Biochemist: The target is the cyanobacterial large ribosomal subunit protein uL29: MALPKIAEVRKMSDEEIAAAILAAKKKLFELRLQQATRRLEKTHEFKHTRHRLGQLLTVERERQLAQSTPEA

The starting nanobody, numbered sequentially along its chain, is: QVQLVESGGGSAQPGGSLRLSCAVSGSISGILAVGWFRQAPGKQRELVARIIAIIDFPNYADSVKGRFTISRDNGWNTVYLQSNSLKPEDSAVYYCNVDKSTGSGGGLYDYWGQGTQVTVSS

The two are predicted to dock like this:
Amino acid sequence: MALPKIAEVRKMSDEEIAAAILAAKKKLFELRLQQATRRLEKTHEFKHTRHRLGQLLTVERERQLAQSTPEA
Amino acid sequence: QVQLVESGGGSAQPGGSLRLSCAVSGSISGILAVGWFRQAPGKQRELVARIIAIIDFPNYADSVKGRFTISRDNGWNTVYLQSNSLKPEDSAVYYCNVDKSTGSGGGLYDYWGQGTQVTVSS
Repeated sequence: MALPKIAEVRKMSDEEIAAAILAAKKKLFELRLQQATRRLEKTHEFKHTRHRLGQLLTVERERQLAQSTPEA
Repeated sequence: QVQLVESGGGSAQPGGSLRLSCAVSGSISGILAVGWFRQAPGKQRELVARIIAIIDFPNYADSVKGRFTISRDNGWNTVYLQSNSLKPEDSAVYYCNVDKSTGSGGGLYDYWGQGTQVTVSS
């Protein structure tokens, strides 16, 4: 079993990344609700989902910068 | 290439249950999403339930939340839709859908099954 690496995210299209970001944010919201109601069984899901979201946001930002000239 | 075959459709009474299955064969590497859509006569095809694979978290249409459950086996070779508390408005052709990465940094391949009819008598 291997965790997703940023190289795997780089194979995704812009549309796939946007959908995955939305899914990750929804999952984090639901995990917060489960934790608040003491129903959360696997606490590592927070870390994994936040890590995946971070990878997705990183690639999204890189592509946005590649499409426009930085002003700096 | 991916081939999708739905099964488990049929007739149900209101309040009844059906379990739909989608056998996924061919190359399963690069699957980004699996899901179920449905289309009633005279209506557009609509999302019912979907799992984004990298997040592994289900999303449901509001009309089915709490009644339907999407799931999959560990190998992503079978996708299920457990449909409980069925209503006449759930009658439709249900389609399995798989999205795969193109592998070239852009675009999706959308694969669809042939559809399976679900009919809930009024």

Structural biologist: Every structure and every shift in binding here is a computational prediction, unconfirmed by measurement.

Biochemist: Would a binder with Ile55Tyr and Gly105Asp be preferred over the starting baseline?

Structural biologist: No, the baseline is predicted to bind far better. In CDR2, Ile55 rests against target Ala23, Ala24, Lys27 and Arg52, while Gly105 in CDR3 only grazes the target. The variant has no reliable pose. Tyrosine may be too bulky beside those helical alanines, though either change could be responsible.

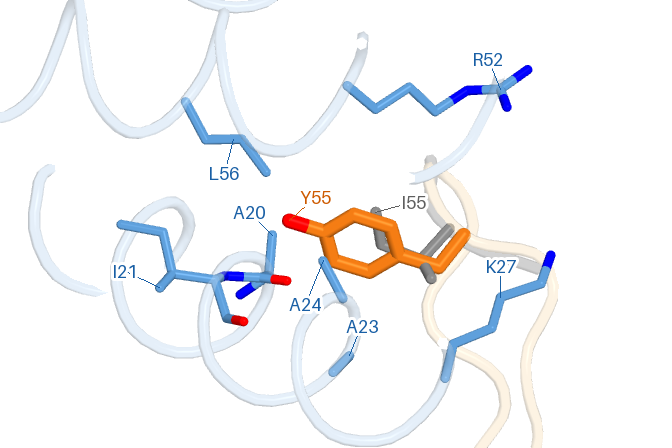
Ile55Tyr is overlaid on the earlier pose near target Ala23, Ala24 and Lys27, with the old side chain gray, the new orange and target residues blue. In every panel, a dashed line is a polar contact in that particular model; the text follows the consensus of the predictions, so the two can differ.

Biochemist: Tell me whether Gly107Tyr leaves binding better or worse.

Structural biologist: Far worse, by prediction. Gly107 in CDR3 skims target Ser13 and Glu16, and with tyrosine no convincing complex forms. The ring may not fit there.

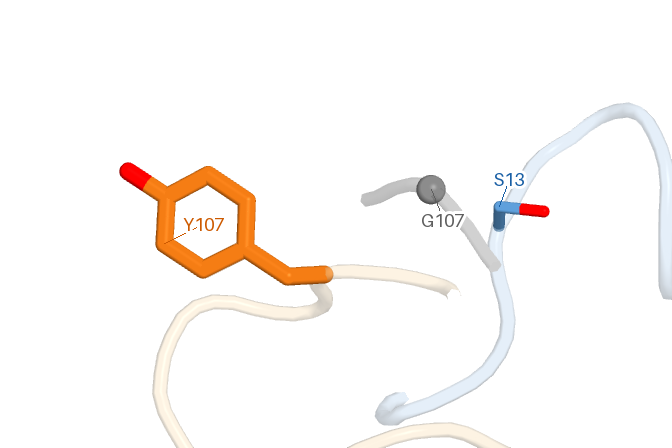
Gly107Tyr is overlaid on the earlier pose beside target Ser13.

Biochemist: In which direction does Asn59Tyr push binding?

Structural biologist: Sharply downward, in the model. Asn59 in CDR2 hydrogen-bonds to target Lys26, whereas the variant cannot be placed confidently. The much longer tyrosine probably cannot reproduce the small amide's geometry.

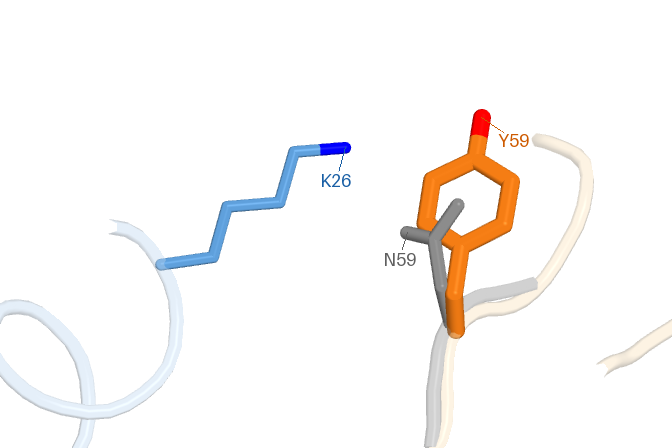
Asn59Tyr is overlaid on the earlier pose beside target Lys26.

Biochemist: Would Asp56His, Phe57Leu and Leu108Val hurt the binder's grip?

Structural biologist: Yes, predicted binding weakens greatly, leaving no dependable pose. In CDR2, Phe57 lies against target Lys26, Lys27 and Glu30, and Asp56 brushes target Lys27. Leu108 in CDR3 meets target Glu16. Smaller side chains may cover the carbon stems of these charged residues less well, but the three effects cannot be separated.

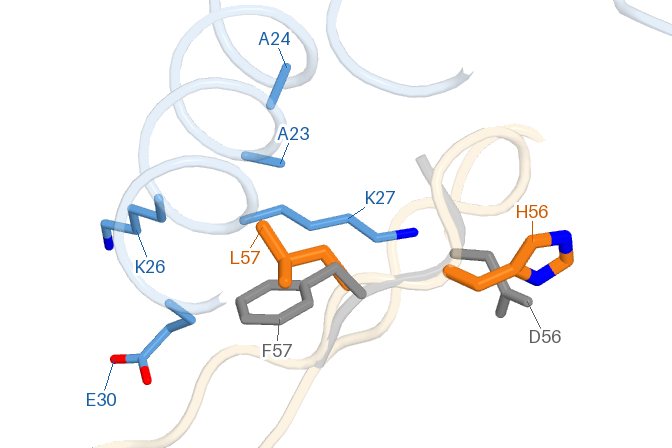
Phe57Leu and Asp56His are overlaid on the earlier pose near target Lys26, Lys27 and Glu30.

Biochemist: I'm curious whether Ile52Tyr with Ile55Trp holds the target more firmly.

Structural biologist: No, far less firmly, the prediction says. These CDR2 isoleucines sit along a target helix, Ile52 against its Ala20 and Ala23, and the aromatic pair yields no credible placement. A large ring at binder position 55 again accompanies a loss, which suggests crowding.

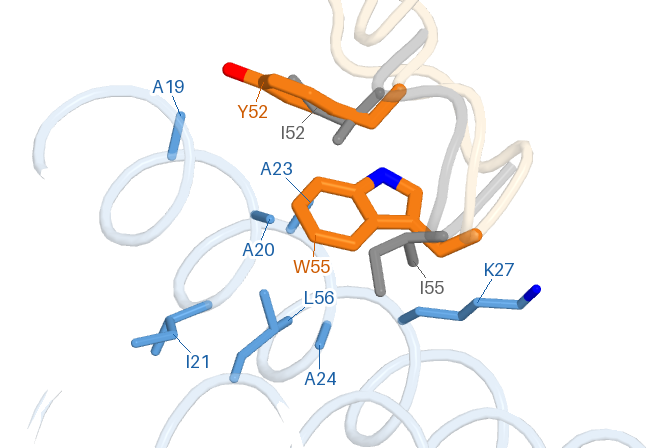
Ile52Tyr and Ile55Trp are overlaid on the earlier pose near target Ala20, Ala23 and Ala24.

Biochemist: Would the Gly30Asp and Gly105Pro variant be preferred over the baseline?

Structural biologist: Yes, it is predicted to bind better and becomes the baseline. Gly30 in CDR1 has no lasting contact, whereas Asp30 forms a salt bridge with target Lys11. Pro105, like the glycine, only skims target Arg10, Lys11 and Arg63. The charge pair is a plausible cause, though proline may also stiffen CDR3.

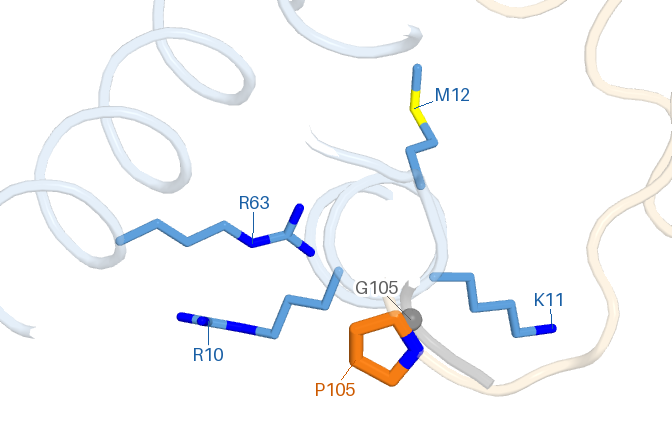
Gly105Pro is shown near target Arg10, Lys11, Met12 and Arg63.

Biochemist: Tell me whether Ile54Glu, Pro105Gly and Leu108Phe leave binding better or worse.

Structural biologist: Far worse, as computed, with no trustworthy pose. Ile54 in CDR2 leans on target Arg52 and hydrogen-bonds to it through the backbone. Glutamate could in principle pair with arginine, but it sacrifices nonpolar surface. Losing the proline or enlarging Leu108 against target Glu16 may also matter.

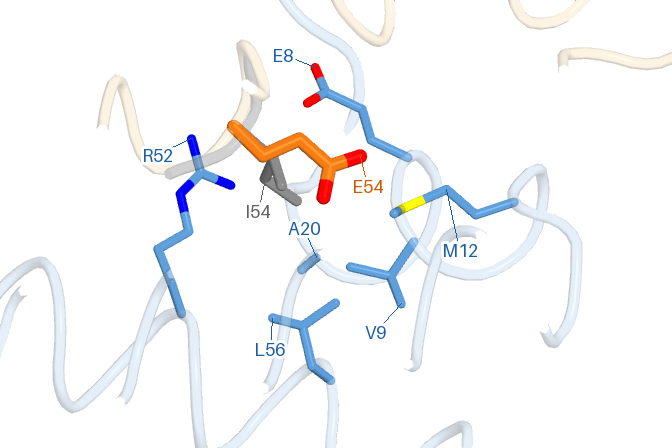
Ile54Glu is overlaid on the earlier pose near target Val9, Met12, Arg52 and Leu56.

Biochemist: In which direction does Gly107Gln push binding?

Structural biologist: Nowhere; predicted binding stays about level, and the baseline keeps glycine. Both residues merely graze target Lys11. So this position can accept a side chain, and tyrosine's problem may be its rigid bulk.

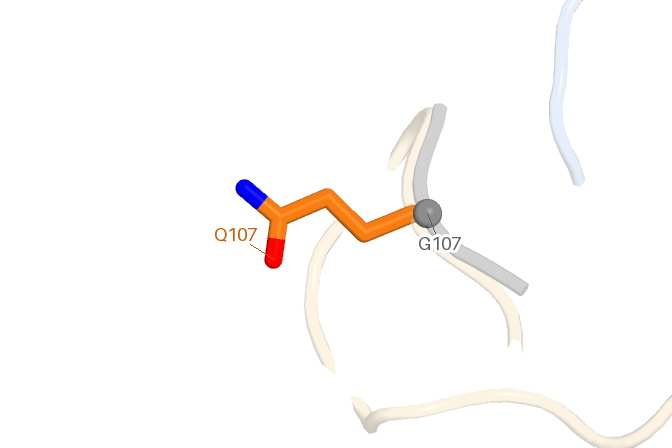
Gly107Gln is shown with no target residue close enough to draw.

Biochemist: Would Ile54Thr hurt the grip?

Structural biologist: Yes, modelled binding weakens severely. Ile54's fit against target Arg52 gives way to an uncertain placement. Threonine keeps the branching but is smaller and more polar, so this lone change suggests the site needs hydrophobic bulk.

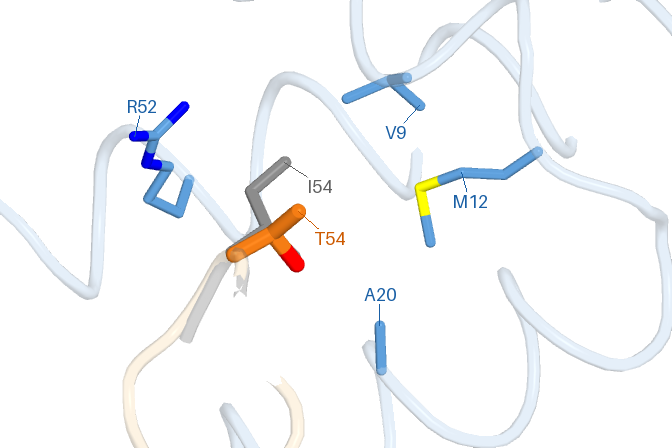
Ile54Thr is overlaid on the earlier pose near target Val9, Met12, Ala20 and Arg52.

Biochemist: I wonder whether Asp30Gly, Ile52Phe and Pro105Gly leave the target bound more firmly.

Structural biologist: Yes, more firmly in the prediction, making this the baseline. Where Ile52 touches target Ala19 and Ala20, Phe52 also reaches target Met12 and Glu16. The pose shifts: binder Arg50 gains a salt bridge with target Glu15, and binder Leu32 and Ile54 meet target Lys11 and Val9, respectively. The binder gives up Asp30's salt bridge, Asn59's bond to target Lys26 and Ile55's packing against target Lys27.

The other two changes restore starting residues, so Phe52 alone accounts for the advantage over the starting design. Its flat ring probably suits the surface left open by the small alanines.

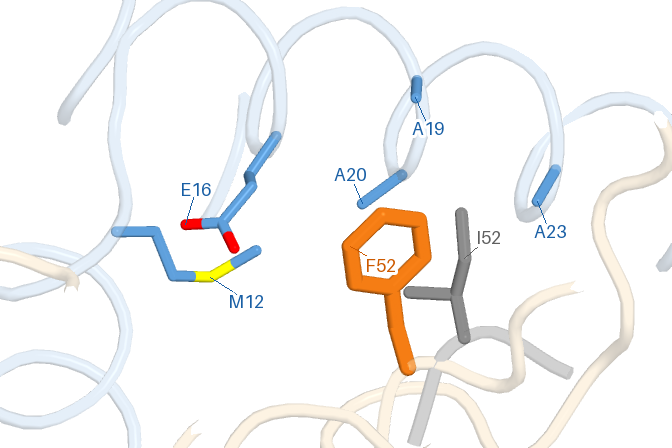
Ile52Phe is shown with target Met12, Glu16, Ala19, Ala20 and Ala23.

Biochemist: Would a variant with Phe52Ile, Ile54Glu and Tyr109Gln be preferred?

Structural biologist: No, the baseline is expected to bind far better, and the variant finds no clear pose. It removes the Phe52 ring and puts a charge where Ile54 meets target Val9, Arg52 and Leu56, both plausibly costly. Tyr109 in CDR3 has no stable target contact to explain an effect.

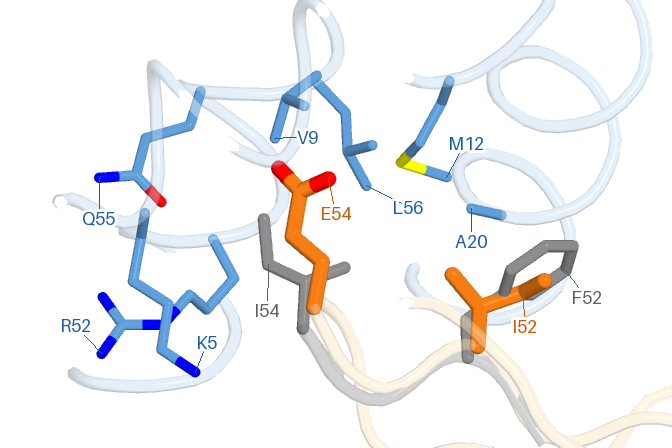
Ile54Glu and Phe52Ile are overlaid on the earlier pose near target Val9, Met12, Ala20 and Arg52.

Biochemist: Tell me whether Ile54Phe with Phe57Tyr binds better or worse.

Structural biologist: Worse, by prediction. Phe54 keeps isoleucine's partners and adds target Pro4 and Gln55. Tyr57 retains the ring's packing and adds a hydrogen bond to target Glu30. These extra contacts don't explain the decline.

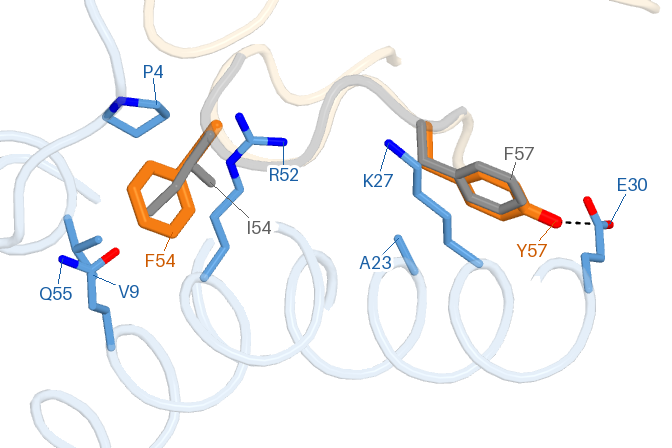
Ile54Phe and Phe57Tyr are shown near target Pro4, Val9, Glu30 and Arg52.

Biochemist: In which direction do Ile54Phe and Gly105Pro push binding?

Structural biologist: Steeply downward, as modelled. Phe54 sits against target Val9, Arg52, Gln55 and Leu56, and neither residue at binder position 105 makes steady contact. Elsewhere, binder Leu32 loses target Lys11 and Met12, and binder Arg50 loses target Glu15. The larger ring may disturb the binder's seating, although Phe54 never appears as a lone change.

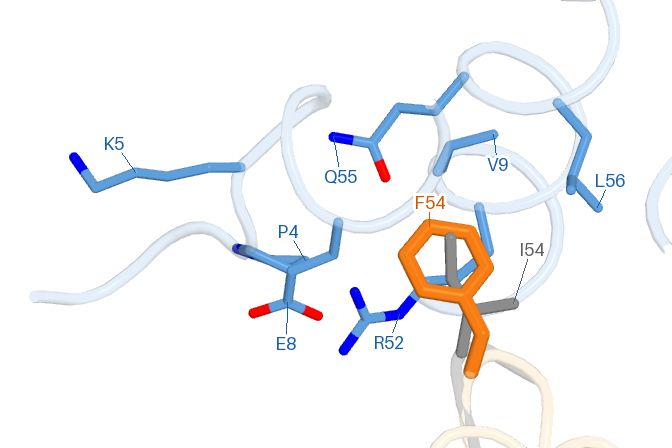
Ile54Phe is shown near target Val9, Arg52, Gln55 and Leu56.

Biochemist: Would Ile54Ser, Asn59Ser and Asp99Glu hurt the grip?

Structural biologist: Yes, computed binding falls greatly and the pose is unresolved. Serine removes most of the side chain that meets target Val9, Arg52 and Leu56, echoing threonine. Binder Asn59 now only brushes target Ala19, and Asp99Glu in CDR3 retains a negative charge at a position near target Glu16. I suspect Ser54 most, without proof.

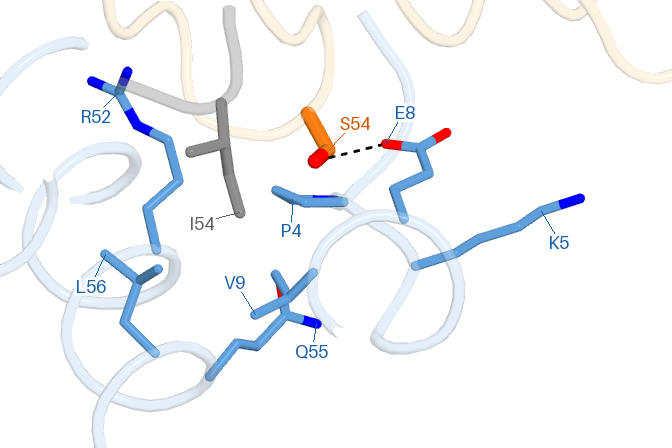
Ile54Ser is shown near target Pro4, Val9, Arg52 and Leu56.

Biochemist: I'm curious whether Ile55Leu with Tyr109Phe holds the target more firmly.

Structural biologist: No, far less firmly in the model, with no reliable complex. Ile55 nestles against target Ala23, Ala24 and Arg52, and its backbone bonds to target Lys27. Leucine is similarly hydrophobic but branches differently, so shape may matter. Tyr109 lacks steady target contact, yet its hydroxyl could support the binder's own loop.

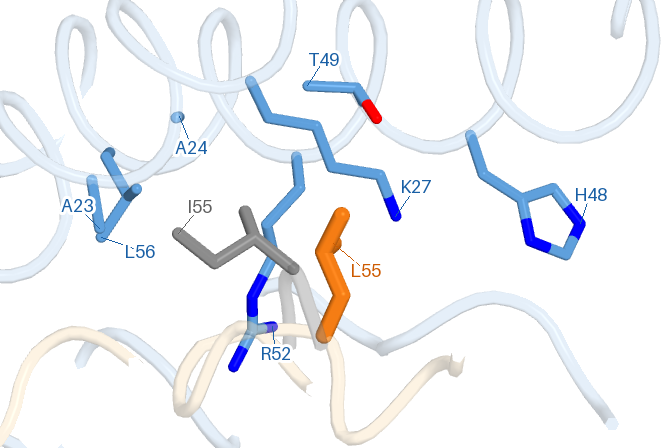
Ile55Leu is shown near target Ala23, Ala24, Lys27 and Arg52.

Biochemist: Would the Ser101Gly variant be preferred over the baseline?

Structural biologist: Yes, it is predicted to bind better and is kept. Ser101 in CDR3 presses against target Lys11, which Gly101 only grazes. Binder Leu108 gains target Ser13, while Ile54 loses target Val9. Glycine may let the loop settle differently, but the contacts alone don't clearly explain the gain.

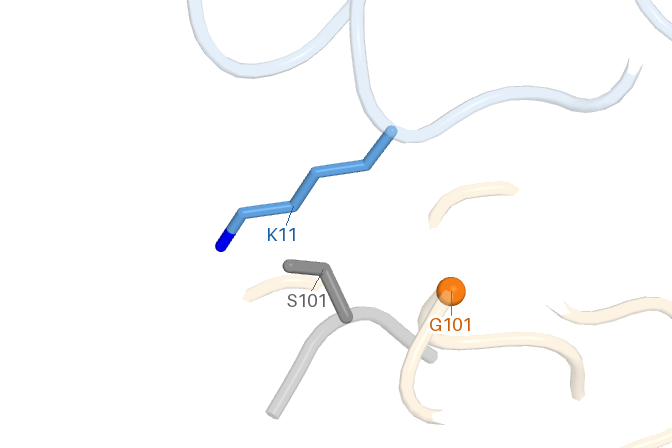
Ser101Gly is shown beside target Lys11, with the old binder overlaid on the new pose.

Biochemist: Which design comes out best overall?

Structural biologist: The one carrying Ile52Phe and Ser101Gly, predicted to bind far better than the start, with moderate confidence in its interface: QVQLVESGGGSAQPGGSLRLSCAVSGSISGILAVGWFRQAPGKQRELVARIFAIIDFPNYADSVKGRFTISRDNGWNTVYLQSNSLKPEDSAVYYCNVDKGTGSGGGLYDYWGQGTQVTVSS

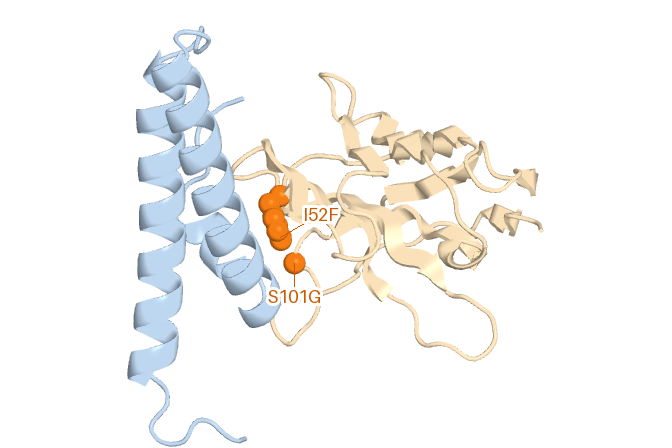
The whole final complex shows the target in pale blue and the binder in pale orange, with Ile52Phe and Ser101Gly marked by orange spheres.

Biochemist: What does this target want from a binder?

Structural biologist: The predictions favor a hydrophobic CDR2 fitted to the target's helices. That means phenylalanine at 52 over target Met12, Glu16, Ala19 and Ala20, and another at 57 along target Ala23, Lys26, Lys27 and Glu30. Between them, they favor isoleucine at 54 against target Pro4 and Leu56, and at 55 against target Ala23 and Ala24, with backbone hydrogen bonds to target Arg52 and Lys27, respectively.

Around that core, binder Leu32 and Leu108 add packing, binder Arg50 pairs with target Glu15, and glycine is preferred to serine at 101. Like charges remain close, binder Lys65 to target Lys26 and binder Asp99 to target Glu16, at unknown cost.

The predictions argue against polar residues at binder position 54 and, at least in the starting design, tyrosine at 59 or 107. Phenylalanine at 54 and replacements for Ile55 or Phe57 also look unfavorable, though that evidence comes from combined changes. Fit appears to matter more than simply adding contacts.